# An antibody Fv against a Megamonas DUF1659 protein

The target is a DUF1659 domain-containing protein from Megamonas, and the sequence used here may be a single domain of it. The binding site combines a largely hydrophobic helical face, strands bearing several charged residues, and a loop that presents a tyrosine.

Target sequence: MAVKKNAECEIIIKVETGTTSTGKASYSSRSFGYINPSLAEDDILDIGQKIAGLQKYNLGSVNRQDTAEIAAE

Starting Fv: VH: EVQLVQSGAEVKKPGSSVKVSCKASGGNLKMDGISWVRQAPGQGLEWMGAIFSLFKSTNYAQKFQGRVTITADESTSTAYMELSSLRSEDTAVYYCARIAIGGPFIDYWGQGTLVTVSS VL: NFMLTQPHSVSESPGKTVTISCTRSSGSIDSRELQWYQQRPGSAPTTVIYEGSERPSGVPDRFSGSIDSSSNSASLTISGLKTEDEADYYCQSDDQRRRVWIFGGGTKLTVL

Structure prediction before any mutation:
Amino acid sequence: MAVKKNAECEIIIKVETGTTSTGKASYSSRSFGYINPSLAEDDILDIGQKIAGLQKYNLGSVNRQDTAEIAAE
Amino acid sequence: EVQLVQSGAEVKKPGSSVKVSCKASGGNLKMDGISWVRQAPGQGLEWMGAIFSLFKSTNYAQKFQGRVTITADESTSTAYMELSSLRSEDTAVYYCARIAIGGPFIDYWGQGTLVTVSS
Amino acid sequence: NFMLTQPHSVSESPGKTVTISCTRSSGSIDSRELQWYQQRPGSAPTTVIYEGSERPSGVPDRFSGSIDSSSNSASLTISGLKTEDEADYYCQSDDQRRRVWIFGGGTKLTVL
């Protein structure tokens, strides 16, 4: 039976940093490691929202990026 | 602004456990990472593990896996490091250190806690 | 895992410049993950350089950090050496994705 090993997780948030030439919001990415890979999407969203609030950014999106080795048990 | 105040020195017997506290003031512990580093007499710095409460993440150096437990109490802004099955080579000064999320990574160290393991 | 290798000791006269190296054994050295600490005898460490070259508030600008990707190493440079600079110096890398810290073995700086 295959299992995940050495799982890693990052949270990537898109935050508003300005306005495009057409007046729409422009965004940049910020990445945060040290994330528990087993967290559910509700937790990931909550964390991203808290980070953006504490850094006083307008939040565009919250994303996760996961990496793991797949190995036999 | 941020200060890390550690519990006092301890003398322990081999085979017992020690729990060192690290209280953060002037900061929000649930947003901060707390790393634990020890230093045996005359030796270099050795990383033990870290907790990031907001990220629900705790990680340990392989050397200490199974003997160390790092926890945090958000209501008191206090982190704890417990090391079990103590041996004489665990005699060291134990430091906590803050890792600030989104800012400079390490900006504050605790004063250190001497743990002496002797019969 | 990788190792961070530092010279065991360095020495230099007051007023001169010293450079302490920190070489990473595998994987590319990354300034975003590289810190330097000063530890005077009997004291807790203090951060003198973070993110390869940045100084915390209160650290004099005679402390500087740099990265050399061709030798896969970092350097801490202290100019205008003072006797109070006599201390142990540690480099450290934090790998946020792997959630680990790696310390160099430390360098004893003697100011003669």

Numbering is sequential along each chain, not by an antibody scheme. Binder residues take the prefix H: or L: for the heavy or light chain, and residues without a prefix belong to the target. All structures and binding outcomes here come from prediction; none has been measured.

The helical face includes I47, K50, I51 and L54, the strands contribute E8, E10, R30 and F32, and the loop includes G33 through P37. In the starting model, CDR-H2 lies across the loop and reaches the helix, while CDR-L3 meets Y34 and E10. Each trial makes one edit to the parent, the best design so far, and is compared with it.

## CDR-L3 and CDR-H2 around the tyrosine loop

In trial 1, L:R99Y ranks worse than the parent. The arginine lies against Y34, whereas the tyrosine variant cannot be placed reliably on the target. An aromatic pairing with Y34 is chemically plausible, but a rigid ring may be unable to follow the path of a long, flexible side chain.

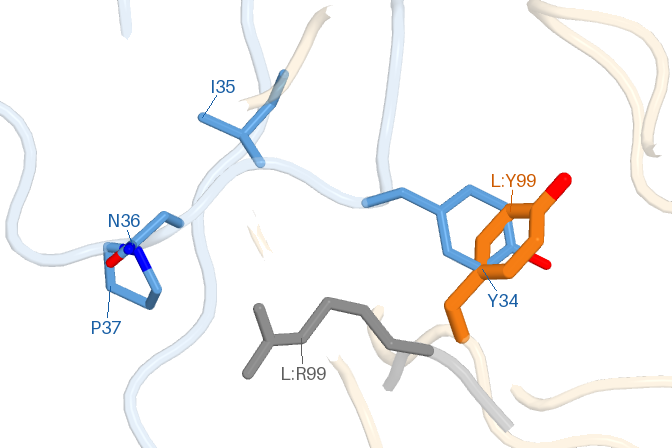
L:R99Y is superposed near target Y34, I35, N36 and P37, with the old side chain in gray, the new one in orange and target residues in blue. Throughout, dashed lines are the polar contacts of just the one model drawn; the text follows the consensus of the predictions, so the two can differ.

Trial 2, H:F52Y, is predicted to impair binding severely. The phenylalanine also rests against Y34, and with a hydroxyl added the complex has no dependable geometry. There may be no room at the tip of the ring, or no partner to satisfy a buried polar group.

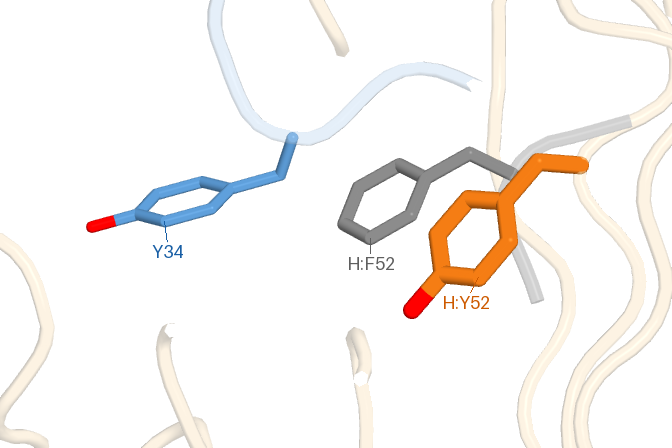
H:F52Y is shown beside target Y34.

With L:R97Y, trial 3 is expected to reduce affinity. The parent's arginine forms a salt bridge with E10 on the strands. The variant's placement is too uncertain to read contacts from, but a neutral ring is probably a poor substitute for a flexible cation next to glutamates.

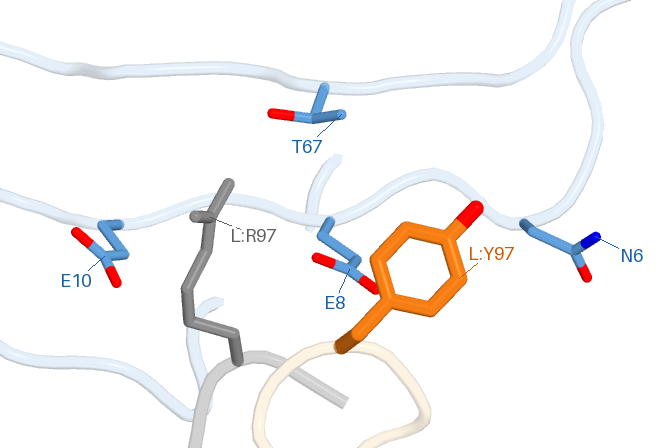
L:R97Y is superposed near target N6, E8, E10 and T67.

H:F52M, in trial 4, ranks far worse. The packing against Y34 gives way to a complex that cannot be modelled with confidence. Methionine is hydrophobic and of roughly similar size, which suggests that the flat, rigid shape of phenylalanine matters too.

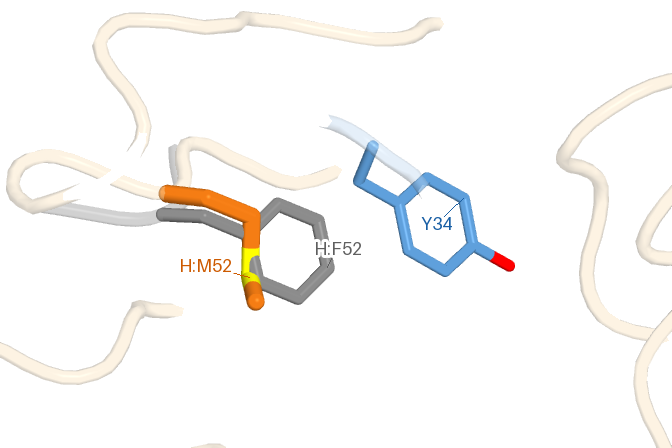
H:F52M is drawn with target Y34.

Trial 5 makes H:K56E, which is predicted to impair binding. The lysine lies against L39 and hydrogen-bonds to N36 through its backbone; the variant has no well-defined binding mode. Glutamate could in principle keep a backbone bond, so the charge reversal is the likelier problem, perhaps because D43 is nearby. The starting design is still the parent.

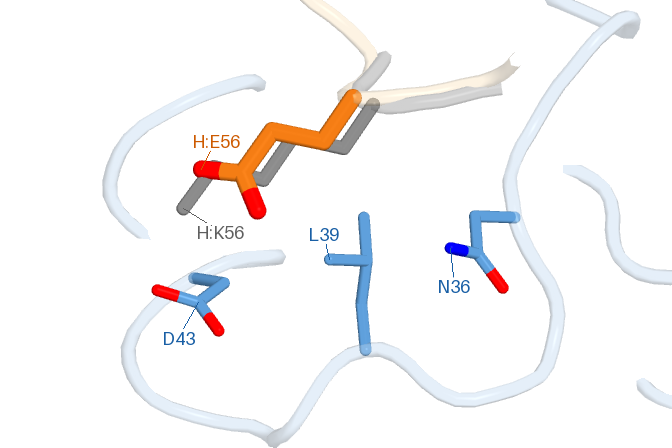
H:K56E appears with target N36, L39 and D43.

## CDR-H3 and CDR-L3 beside F32 and Y34

In trial 6, H:P104L is predicted to improve binding. The proline in CDR-H3 makes no consistent contact with the target, while leucine reaches F32 and Y34. Nearby, H:I101 comes to rest against I51. A longer nonpolar side chain suits these aromatic rings, and removing proline's backbone constraint may also let CDR-H3 settle toward the helix. The edit is carried forward.

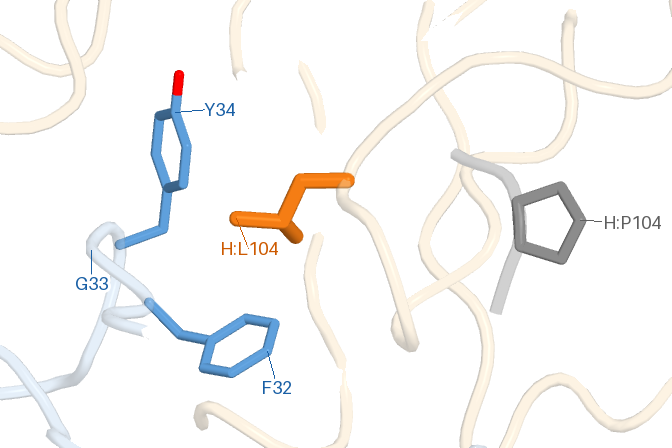
H:P104L is shown in superposition beside target F32, G33 and Y34.

Trial 7, L:W101M, ranks better than this new parent. The tryptophan in CDR-L3 packs against Y34 and hydrogen-bonds to it, whereas methionine only grazes it, and H:L104 loses its Y34 contact too. The gains lie elsewhere: L:D94 now meets Y34, L:Q96 forms a backbone-to-backbone hydrogen bond with it, and H:S57 packs against N36. The bulky indole may have been keeping its neighbours from seating on the target loop. The methionine joins the parent.

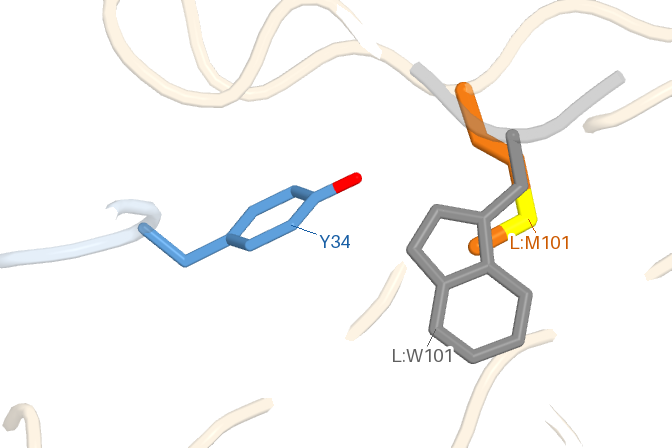
L:W101M is seen next to target Y34.

## CDR-H2 between helix and loop

H:L54I, the edit in trial 8, is expected to reduce affinity sharply. Leucine sits against I47, but isoleucine only brushes I47 and K50. The change spreads, with H:M31 leaving target L54, L:D94 leaving Y34 and L:Q96 no longer packing against G33. The H:G102 backbone gains a hydrogen bond to Q55, while L:R32 moves against R30, bringing like charges together. Moving the branch closer to the backbone seems to spoil the fit on the helix and shift the Fv, so leucine stays.

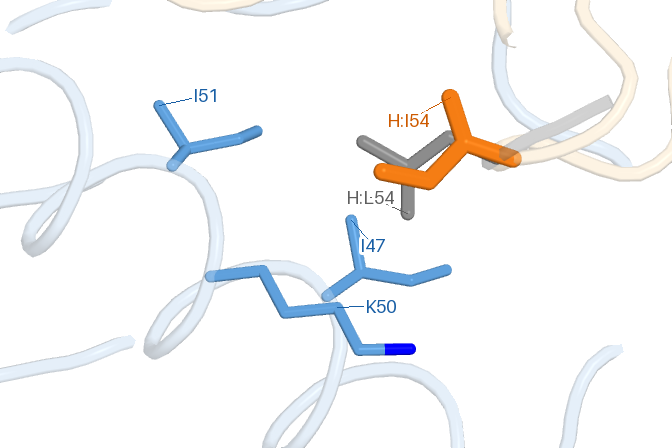
H:L54I is shown with target I47, K50 and I51.

Trial 9 introduces H:F52I and ranks far worse. Isoleucine still contacts Y34, as phenylalanine does; H:S57 loses its packing against N36, and H:L54 picks up K50. These modest changes do not explain so large a drop, though the result fits a need for the phenyl ring's particular shape.

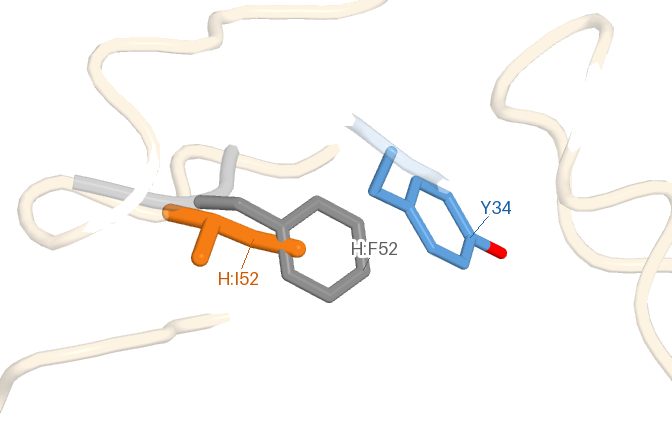
H:F52I appears alongside target Y34.

## CDR-L3 along the acidic patch and loop backbone

In trial 10, L:R97K leaves predicted binding essentially unchanged. Lysine lies against E8 and E10 as arginine does, but lacks the salt bridge to E10. That specific bridge therefore looks dispensable when a long, positive side chain still covers the acidic patch. The parent keeps its arginine.

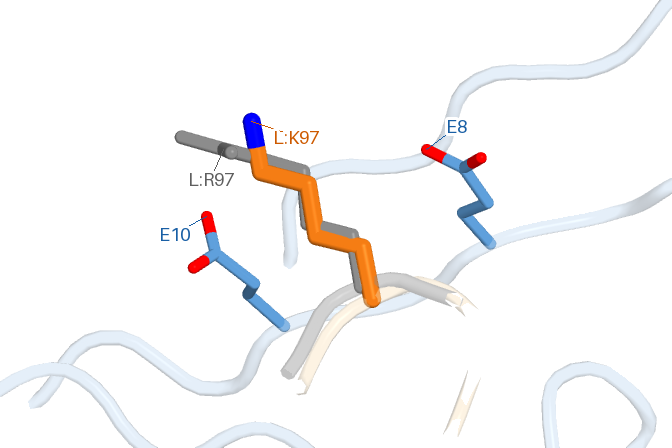
L:R97K is drawn with target E8 and E10.

Trial 11, L:R99T, is predicted to impair binding. In this parent the arginine spans Y34 and P37 and hydrogen-bonds to the I35 backbone, while threonine touches E8 instead. L:Q96 loses its hold on G33, the H:G102 backbone switches from R30 to Q55, and H:N59 gains a contact with Y34. Taken with the tyrosine variant, this suggests that the position needs both reach and flexibility to lie along the loop.

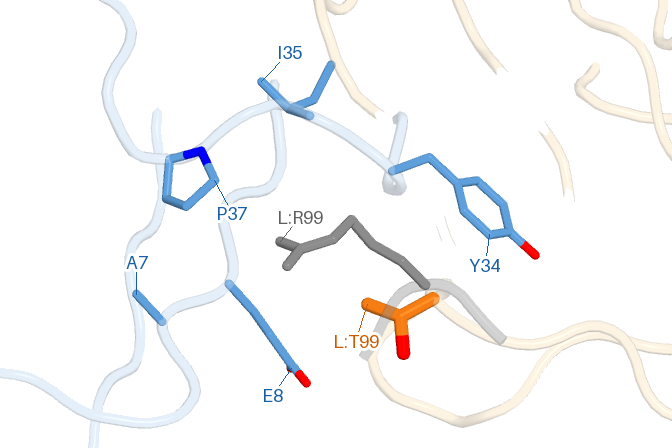
L:R99T is shown among target A7, E8, Y34, I35 and P37.

L:Q96R, in trial 12, is expected to enhance affinity. Arginine retains glutamine's packing against G33 and Y34 and the main-chain hydrogen bond with Y34, but gives up the bond to the G33 backbone. No new contact accounts for the gain. Extra positive charge on a CDR that faces E8 and E10 might help at longer range, although that is conjecture. This variant becomes the parent.

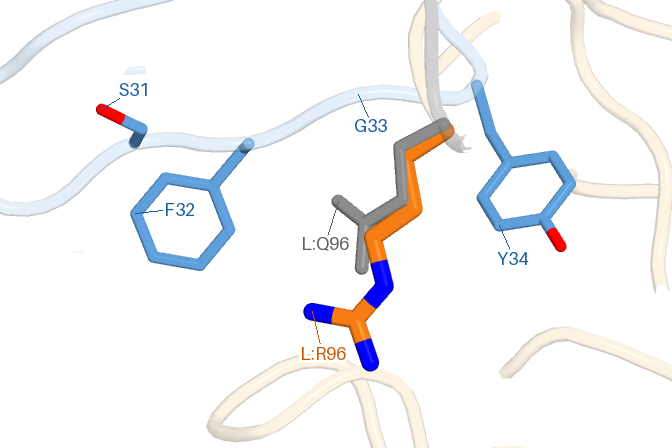
L:Q96R is seen beside target S31, F32, G33 and Y34.

Trial 13 makes L:R97N, which ranks worse. Arginine's packing against E8 and E10 and its salt bridge are reduced to a glancing contact with E8. L:R96 also loses its packing and backbone bond with Y34, and L:R99 leaves P37, while H:G102 gains a backbone bond to Q55. Since lysine is tolerated here and neither tyrosine nor asparagine does as well, length combined with positive charge probably helps keep CDR-L3 in place.

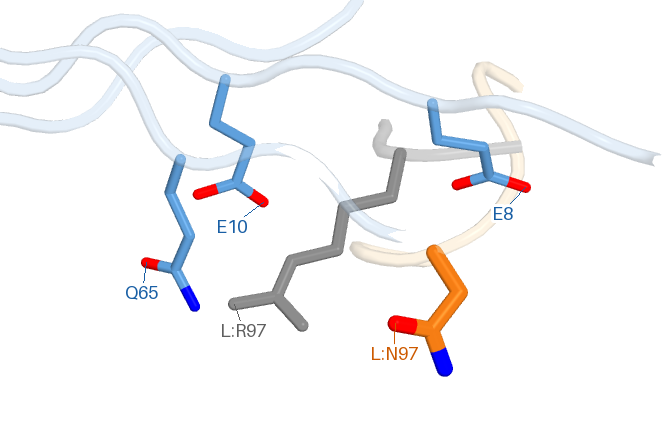
L:R97N appears with target E8, E10 and Q65.

## The aromatic positions of CDR-H2

In trial 14, H:F52V is expected to reduce affinity greatly. The parent's ring packs against Y34, but the valine variant yields no trustworthy model of the complex. Valine is probably too small to fill the space, and like methionine and isoleucine it offers no aromatic face.

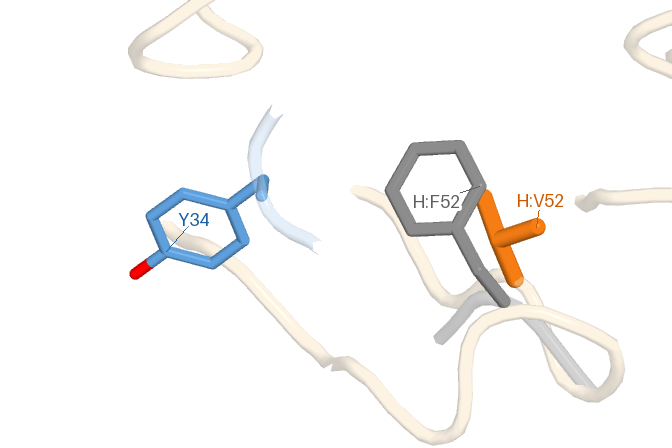
H:F52V is shown next to target Y34.

Trial 15, H:F55L, ranks far worse. This phenylalanine nestles among F32, Y34, I35, I47 and I51, where strand, loop and helix meet, and its backbone hydrogen-bonds with that of N36. With leucine, the Fv's position becomes uncertain. A smaller aliphatic group presumably cannot span this hydrophobic pocket as the ring does.

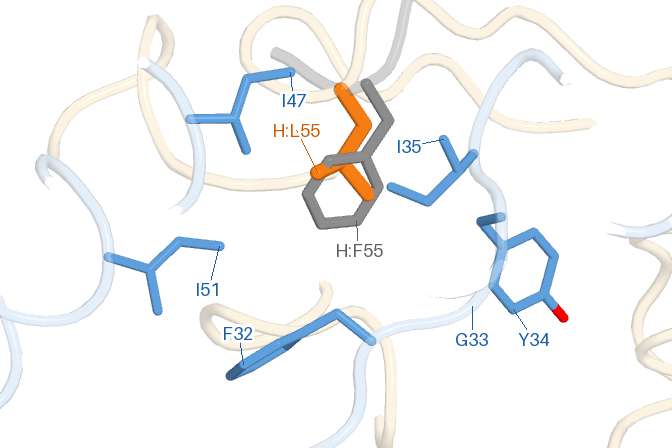
H:F55L is drawn among target F32, G33, Y34, I35, I47 and I51.

H:F55K, in trial 16, is predicted to impair binding severely. No reliable arrangement replaces the phenylalanine's contacts in the same pocket. Lysine lacks the ring's shape and would likely pay a further cost for burying its charge among nonpolar residues. The parent retains phenylalanine.

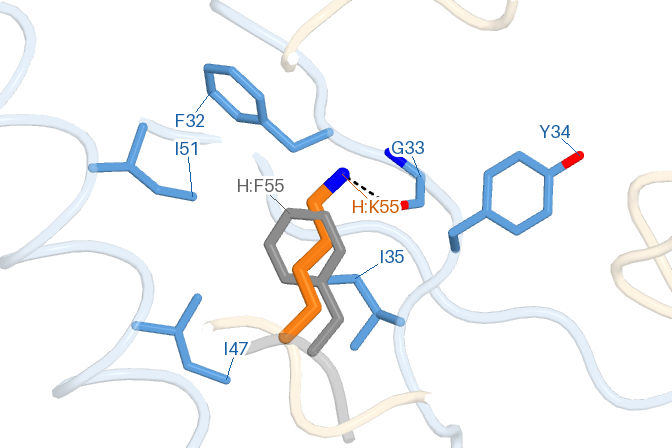
H:F55K is shown with target F32, G33, Y34, I35, I47 and I51.

## The interface as a whole

The best design of the series carries H:P104L, L:W101M and L:Q96R. It ranks far better than the starting Fv, and its interface is predicted with confidence.

Final Fv: VH: EVQLVQSGAEVKKPGSSVKVSCKASGGNLKMDGISWVRQAPGQGLEWMGAIFSLFKSTNYAQKFQGRVTITADESTSTAYMELSSLRSEDTAVYYCARIAIGGLFIDYWGQGTLVTVSS VL: NFMLTQPHSVSESPGKTVTISCTRSSGSIDSRELQWYQQRPGSAPTTVIYEGSERPSGVPDRFSGSIDSSSNSASLTISGLKTEDEADYYCQSDDRRRRVMIFGGGTKLTVL

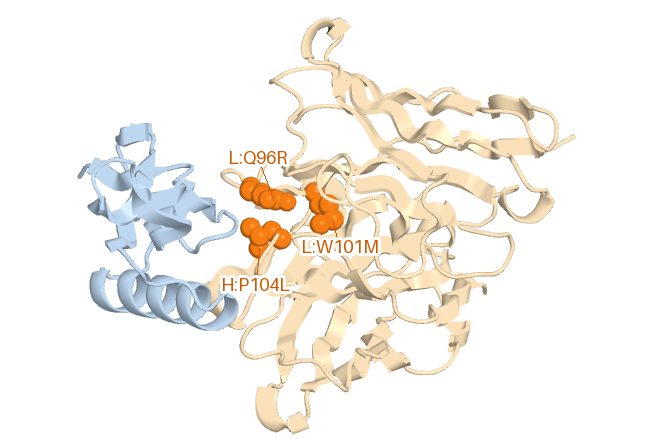
The whole final complex is shown with the target in pale blue, the binder in pale orange and the side chains that differ from the start as orange spheres.

The predictions favor a binder that fills the pocket between helix and loop, surrounds Y34 and hydrogen-bonds along the loop's backbone. CDR-H2 supplies the core, with phenylalanine at H:55 for the pocket, phenylalanine at H:52 against Y34 and leucine at H:54 against I47. Leucine at H:104 extends the nonpolar surface to F32, and lysine is preferred to glutamate at H:56.

In CDR-L3, the models favor long, positive side chains: arginine at L:96 and L:99 along the loop, and arginine or lysine at L:97 over E8 and E10. At L:101, methionine is preferred to tryptophan, apparently because it leaves neighbouring residues room to engage Y34.

The changes to avoid, on these predictions, are tyrosine or short polar residues at L:97 and L:99, a charge in the hydrophobic pocket, and altered side-chain shapes at H:52, H:54 and H:55, where even an added hydroxyl or a shifted methyl group can carry a large predicted cost.